Engineer: How does a nanobody grip a helical surface where charged side chains surround a few hydrophobic ones? The target is an HPt domain-containing protein from unclassified Candidatus Melainabacteria.

Target sequence: MLDENFQEGFEALRGNFALKLQDKLADLISFEKKLEETNYKLEVLQELYQIIHSISGSSGMFGFSEISEAAHKLEEVLKTVIKGNIIIEPKIINQIKMLLSGLKKEMG

Starting nanobody: EVQLVESGGGLVQAGGSLGLSCSASGLTFSGYTMGWYRQAPGKQREFVARIFRFGYTDYADTVKGRFTISRDNAKNTVYLQMNSLKPEDTAVYYCSSRDVNYNQYWGQGTLVTVSS

Predicted structure:
């Protein structure tokens, strides 16, 4: 029974979120390029984390569960690297690249 | 309430230079991604440049090497230095700001005309 106005309101919010996903995808591409240019500098990773955290939390709310799951996997790796303040090894770089590629595929 | 006011537009000869500025009010400036877009007559608005909160920049391919975006957080101002201007750079240039929720705010624009 949700009334028609509530369902229309939710669908409008969901549609607006979907439009913003295109801007977020463009930023992910920009930050992926910047990560390569800076050899995974921590400041760039912190910026990426903020975008990923936003995608992870809000995508699930609006029913984009595959995007939310992909973002969450990357979020956890980024959180560990940022919290640990560790030197980025090739294994972790490859993991980040793989998870970014998967997330971009779900968002595209 | 966010307000963005562009200035610095005008007429310039091809090959010349022009600097644009955008003053922001009603926001915590250091927390926003700032950018410039442009719209030529009869065309869609297109991205020119953006500068992220921590100073990283991104440019459209058509302006790389000629345009430089910068920000002064103390003055709540973002700048666009345009060098080696071409007639195809003629457009209304819009300042934009984007918050963490990807809400985008726009100025009213400033006209740049590049004559041959």
């Amino acid at each position: 029974m949700l009334d028609e106005n509530f369902q229309e309101g939710f669908e409008a919010l969901r549609g607006n979120f979907a439009l913003k996903l295109q801007d977020k995808l463009a930023d992910l591409i920009s930050f992926e390029k910047k990560l390569e240019e800076t050899n995974y500098k921590l400041e760039v990773l912190q910026e990426l984390y903020q975008i990923i955290h936003s995608i992870s939390g809000s995508s699930g709310m609006f029913g984009f569960s595959e995007i939310s799951e992909a973002a969450h996997k990357l979020e956890e790796v980024l959180k560990t690297v940022i919290k640990g303040n560790i030197i980025i090894e090739p294994k972790i770089i490859n993991q980040i690249k793989m998870l970014l590629s998967g997330l971009k595929k779900e968002m595209g | 309430e966010v307000q963005l006011v562009e200035s610095g537009g005008g007429l310039v000869q091809a090959g010349g230079s022009l600097g644009l500025s955008c003053s922001a009010s009603g926001l915590t400036f250091s927390g926003y991604t700032m950018g410039w877009y442009r719209q030529a007559p009869g065309k869609q608005r297109e991205f020119v440049a953006r500068i992220f909160r921590f100073g990283y920049t991104d440019y459209a391919d058509t302006v790389k090497g000629r345009f430089t975006i910068s920000r002064d957080n103390a003055k709540n101002t973002v700048y666009l230095q345009m060098n080696s201007l071409k007639p195809e750079d003629t457009a209304v240039y819009y300042c934009s700001s984007r918050d963490v929720n990807y809400n985008q705010y726009w100025g009213q624009g400033t006209l740049v005309t590049v004559s041959s």

Analyst: It has to cover nonpolar surface while finding partners for any charges it buries. The starting design has no reliable predicted pose. All structures and binding effects here are computed, and would need experiments to confirm them. Numbering runs sequentially along each chain, rather than by an antibody scheme.

Engineer: Is F54->L, in the binder's CDR2, predicted to improve on the start?

Analyst: Yes, an improvement, and it becomes the baseline. A defined pose emerges, with L54 against target E47. The smaller leucine may fit more easily, though there are no dependable phenylalanine contacts to compare.

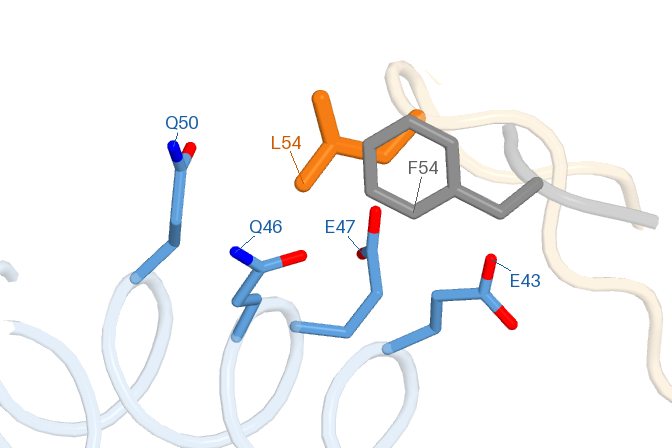
F54->L near target E43, Q46, E47 and Q50, with the old side chain gray, the new one orange and target residues blue. The close-ups each come from a single predicted structure, whose polar contacts are dashed; a bond that most other predictions lack is treated as absent in the text.

Engineer: Should I expect R50->L, also in CDR2, to leave binding intact or change it?

Analyst: Change it, much for the worse in the prediction. R50 only grazes target D27, yet the leucine candidate has no settled pose. A positive charge near that acid may matter, but so faint a contact doesn't explain the loss.

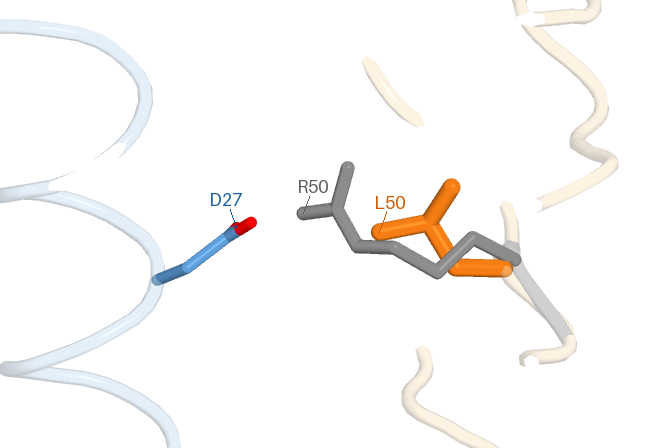
R50->L, overlaid on the earlier pose beside target D27.

Engineer: Does D58->P in CDR2 weaken or strengthen the grip?

Analyst: It greatly weakens the predicted grip. D58 hydrogen-bonds to target S30 and forms a salt bridge with target K34. Proline can do neither and may distort the backbone, which could be why this candidate cannot be placed reliably.

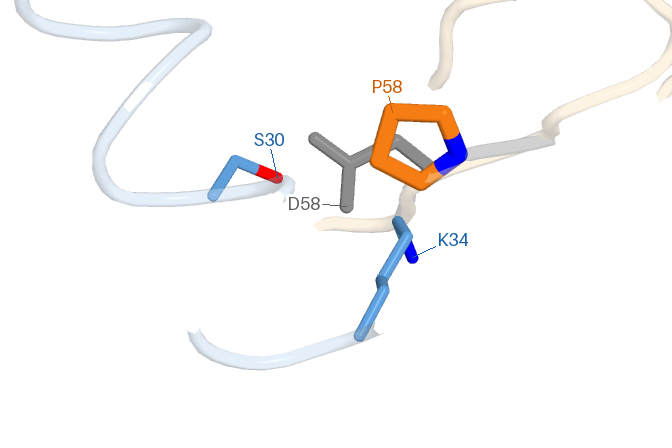
D58->P, overlaid on the earlier pose beside target S30 and K34.

Engineer: Rate Y102->M in CDR3: helps, hurts, or neutral?

Analyst: It hurts predicted binding badly. Y102 lies against target K20, D23, K24 and D27, and hydrogen-bonds to D27. With methionine the pose becomes uncertain, plausibly because a flexible chain replaces neither the flat ring nor its hydroxyl.

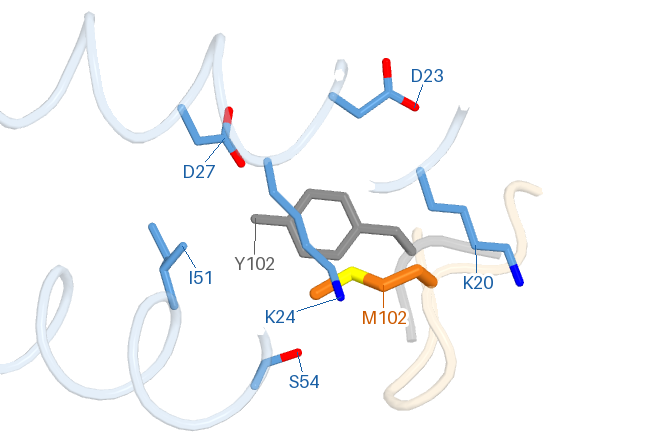
Y102->M, overlaid on the earlier pose among target K20, D23, K24, D27, I51 and S54.

Engineer: True or false: D58->W would outperform the baseline.

Analyst: False, it is predicted to fall far short, with no dependable pose. Tryptophan removes the carboxylate that engages target S30 and K34, and its bulk may be hard to accommodate. The baseline still carries only F54->L.

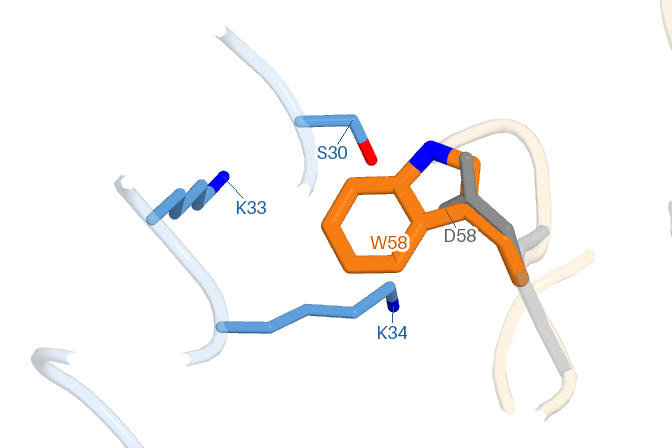
D58->W, overlaid on the earlier pose beside target S30, K33 and K34.

Engineer: Is the CDR2 pair F52->W/R53->P a predicted improvement?

Analyst: Yes, a large one, and both mutations enter the baseline. F52 rests on target D27 and F31, and W52 extends that coverage to E47 and I51. R53 only brushes target E47 and Q50, and P53 just E47. The backbones of binder G55 and Y56 gain hydrogen bonds to target E47, while binder K64 loses a like-charge approach to target K33. The larger ring may fill space while proline shapes the loop, but this candidate cannot separate their contributions.

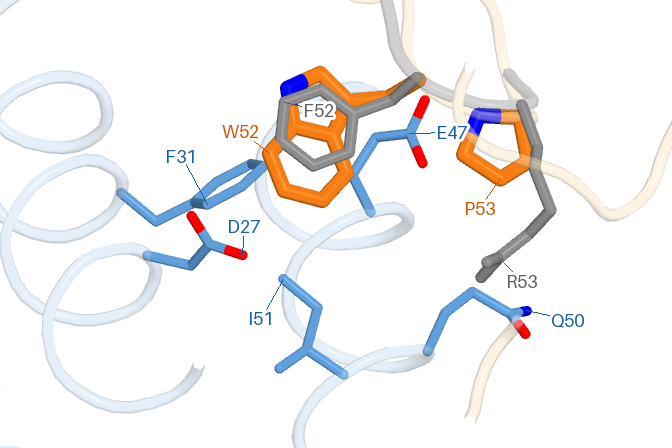
F52->W/R53->P with target D27, F31, E47, Q50 and I51.

Engineer: Would Y56->R/Y102->W, spanning CDR2 and CDR3, leave binding intact?

Analyst: No, predicted binding changes sharply for the worse, and no clear pose remains. Y56 contacts target F31, K34, V44 and E47, where arginine might be repelled by the lysine. Tryptophan lacks the hydroxyl that Y102 can offer target D27. Either mutation, or both, could be responsible.

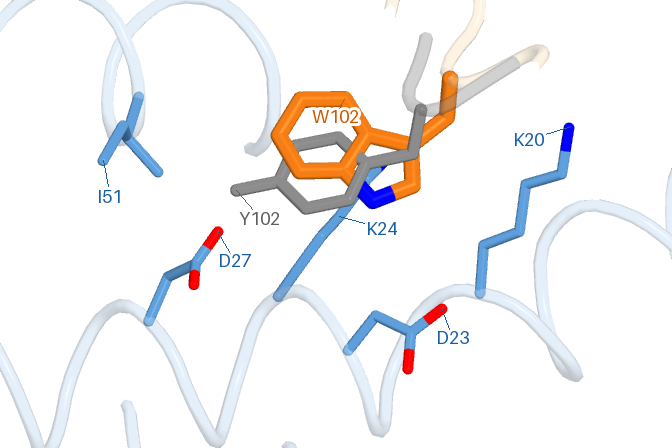
Y102->W, overlaid on the earlier pose among target K20, D23, K24, D27 and I51.

Engineer: Does D58->I loosen or tighten the hold on the target?

Analyst: It loosens the modelled hold considerably, so the aspartate stays. In this baseline D58 only skims target K34, and isoleucine only skims target S30. Binder R50 even gains a salt bridge to target D27. These contacts don't account for the drop.

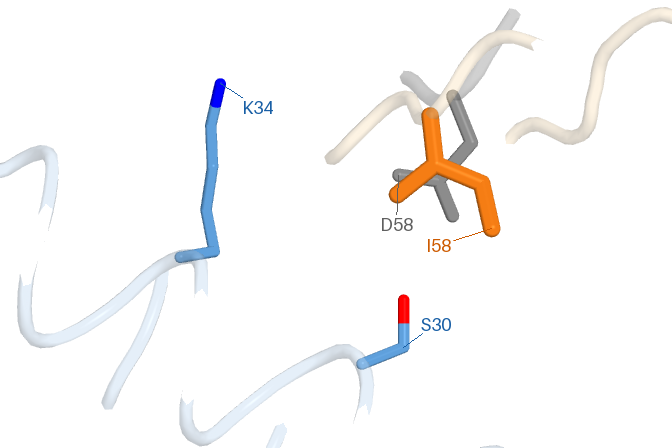
D58->I beside target S30 and K34.

Engineer: How does Y56->V rate: helpful, harmful, or neutral?

Analyst: Helpful in the prediction, and it joins the baseline. Valine keeps tyrosine's contacts with target F31, K34, V44 and E47, including the backbone hydrogen bond to E47. Binder T57 gains a backbone hydrogen bond to target K34, although W52 loses its packing against target D27 and I51. A compact, beta-branched residue may let this stretch of backbone settle more favorably.

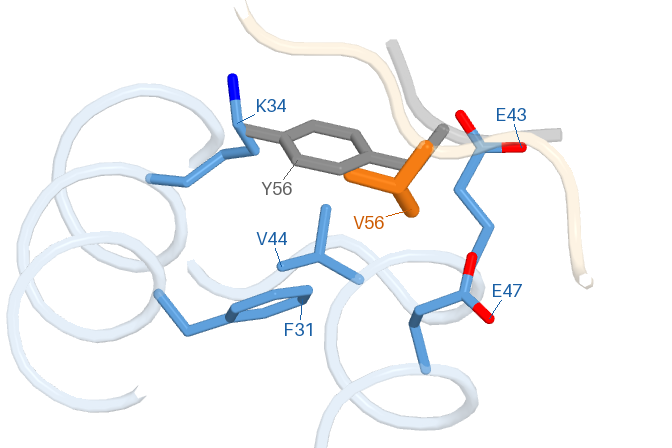
Y56->V with target F31, K34, E43, V44 and E47.

Engineer: True or false: R98->Y/N101->T in CDR3 would beat that baseline.

Analyst: False, it is expected to bind far worse, and its placement is uncertain. R98 forms a salt bridge with target D27, whereas N101 merely brushes target N16 and K20. Losing the charge pair is a plausible cause, but the mutations come together, so neither can be singled out.

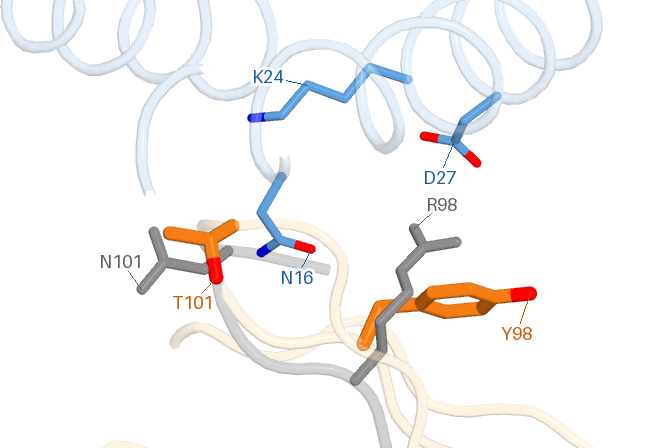
R98->Y/N101->T with target N16, K24 and D27.

Engineer: Is W52->M predicted to be an advance?

Analyst: No, a long step backward. Methionine still meets target F31 and E47, as tryptophan does. However, binder V56 trades contact with target F31 for E43, and a new salt bridge from binder R50 to target D27 doesn't rescue the candidate. The broad, rigid indole probably supports the packing around F31 better than a flexible chain.

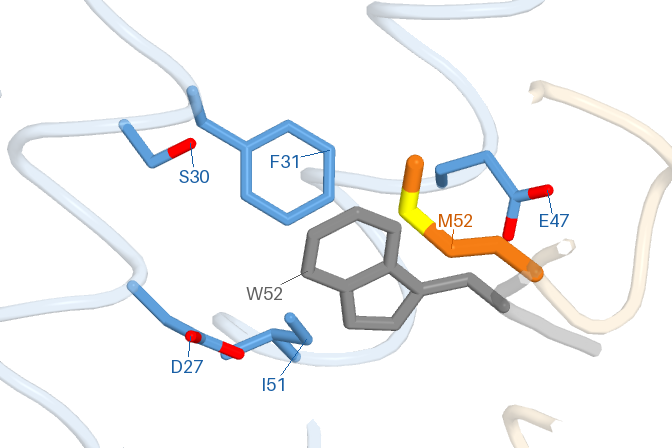
W52->M with target D27, S30, F31, E47 and I51.

Engineer: Should L54->T preserve binding or alter it?

Analyst: Alter it, for the worse as computed. L54 lies along target Q46, E47 and Q50. Threonine keeps the backbone hydrogen bond to E47 and adds a side-chain bond, but packs against E47 alone. Binder G55 and V56 lose their backbone bonds to that glutamate, and V56 stops packing against it. These losses apparently outweigh new polar links from binder D58 to target K34 and binder N103 to target K20.

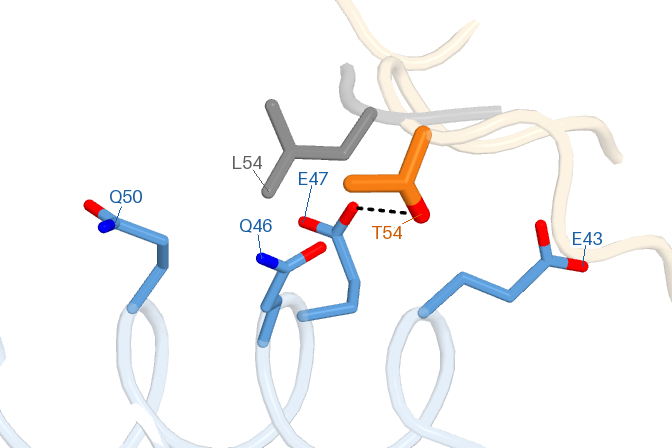
L54->T with target E43, Q46, E47 and Q50.

Engineer: Is the grip weaker or stronger with P53->D/N103->R, in CDR2 and CDR3?

Analyst: Much weaker, by prediction. Where proline hardly reaches target E47, D53 makes a backbone hydrogen bond but also puts a negative charge beside that acid. N103 lightly touches target N16 and K20, while R103 finds no lasting partner. Repulsion or a looser CDR2 may contribute, though the arginine cannot be ruled out.

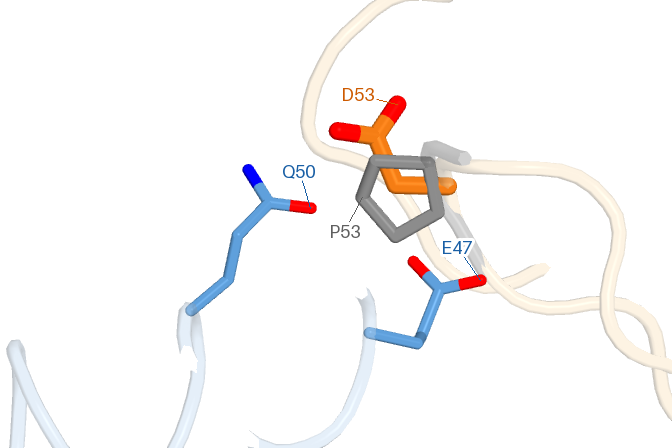
P53->D beside target E47 and Q50.

Engineer: Does Y102->G help, hurt, or make no difference?

Analyst: It hurts modelled binding severely. Tyrosine's packing across target K20, D23, K24 and D27 shrinks to a glancing touch on D23, and its hydrogen bonds to K20 and D27 disappear. Binder V56 also leaves target F31, and binder D58 approaches the like charge of target E37. Binder R98 gains packing against target D27, and binder V100 a backbone bond to target K24, but these seem a poor substitute for the tyrosine.

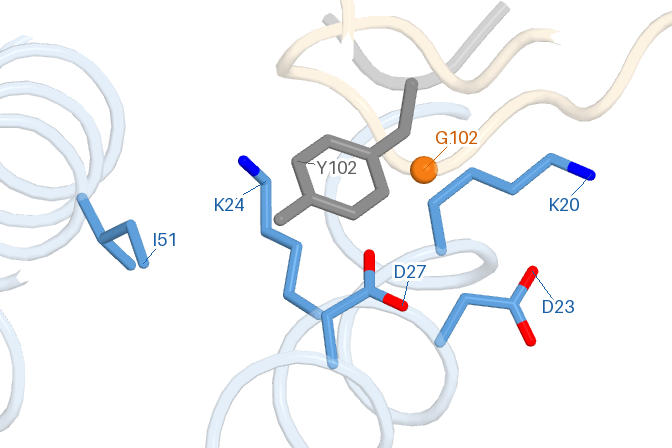
Y102->G among target K20, D23, K24, D27 and I51.

Engineer: True or false: P53->A would bind better than the baseline.

Analyst: False, it is predicted to underperform. Alanine turns proline's faint contact with target E47 into a backbone hydrogen bond, but binder V56 loses its packing against target F31 and K34. This suggests that proline's value lies in restraining the loop so that nearby residues sit well.

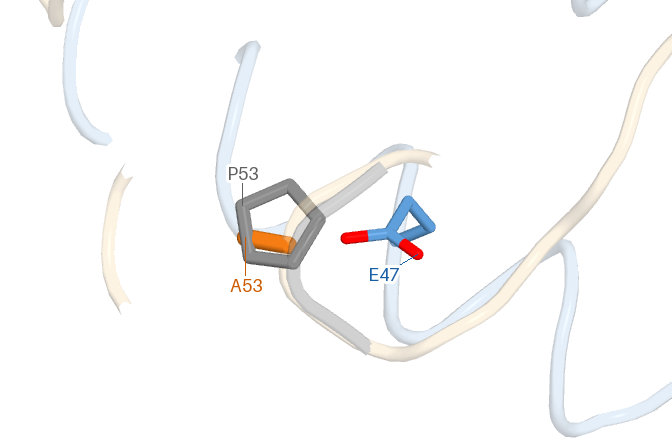
P53->A beside target E47.

Engineer: Is D58->I predicted to improve on the present baseline?

Analyst: Yes, an improvement, and it is carried forward. Aspartate's hydrogen bond to target S30 gives way to isoleucine packing against that serine. Binder R50 gains a salt bridge to target D27, and W52 recovers target D27 and I51. The only sequence difference from the earlier D58->I candidate is valine instead of tyrosine at binder position 56, which may allow isoleucine to seat properly. The R50 bridge appears in both candidates, so it cannot explain the reversal.

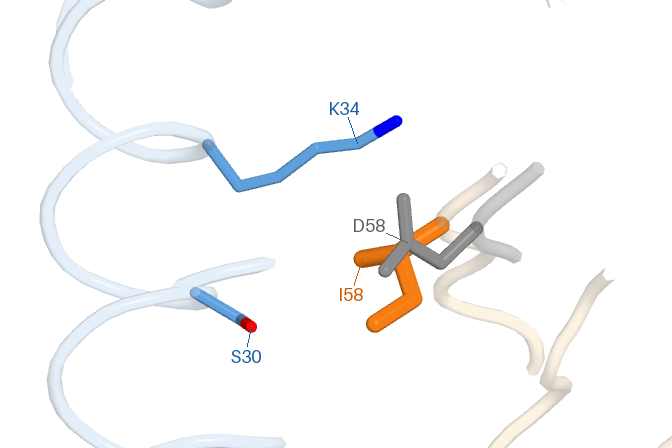
D58->I with target S30 and K34.

Engineer: Will P53->V leave binding as it is, or change it?

Analyst: Change it, with a steep predicted decline. Valine makes a backbone hydrogen bond to target E47, which proline only grazes. In CDR3, Y102 loses its backbone bond to target K20, while binder N101 and N103 gain bonds to that lysine. As with alanine, the added bond to E47 may not repay the loss of proline's rigidity.

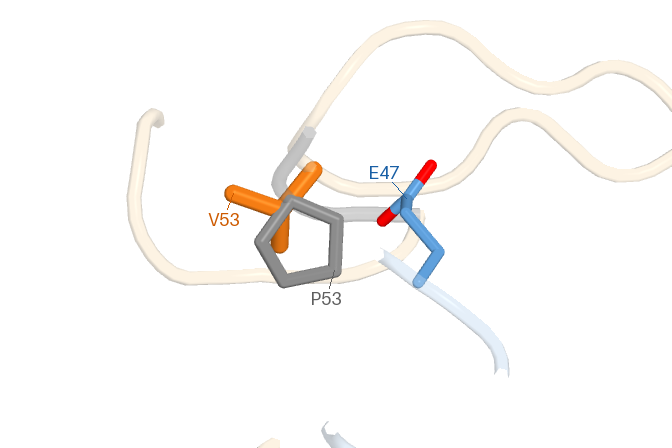
P53->V beside target E47.

Engineer: Which design comes out best overall?

Analyst: The one carrying F52->W/R53->P/F54->L/Y56->V/D58->I, all in CDR2. It is predicted to bind far better than the start, with a confidently modelled interface.

Final sequence: EVQLVESGGGLVQAGGSLGLSCSASGLTFSGYTMGWYRQAPGKQREFVARIWPLGVTIYADTVKGRFTISRDNAKNTVYLQMNSLKPEDTAVYYCSSRDVNYNQYWGQGTLVTVSS

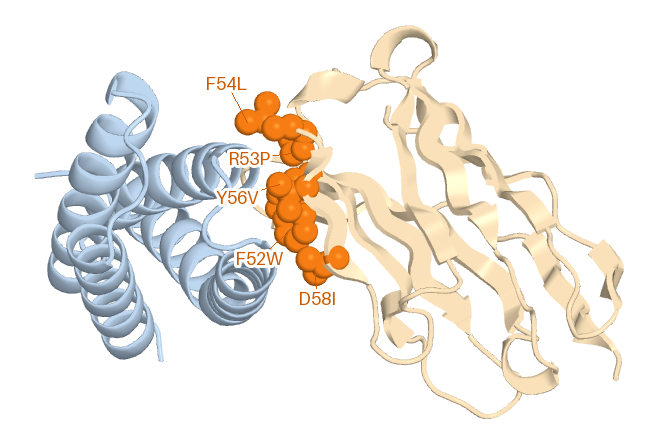
The whole final complex, with the target pale blue, the binder pale orange and side chains that differ from the start as orange spheres.

Engineer: What does this target want from a binder?

Analyst: The predictions favor a CDR2 that packs with nonpolar side chains and hydrogen-bonds through its backbone. That means a broad aromatic W52 over target F31 and I51, a rigid P53, a leucine at 54 along target Q46, and a compact V56 against target F31 and V44. The backbone of binder residues 54 to 56 then engages target E47. Isoleucine at 58 is favored with V56, but not with Y56.

They also favor keeping binder R50 and R98 as positive partners for target D27, and Y102 to bond with that acid while lying across target K20, D23 and K24. They argue against replacing P53, giving up the rings at 52 or 102, putting threonine at 54, or putting proline or tryptophan at 58. An extra hydrogen bond or salt bridge is a poor guide on its own when the surrounding packing suffers.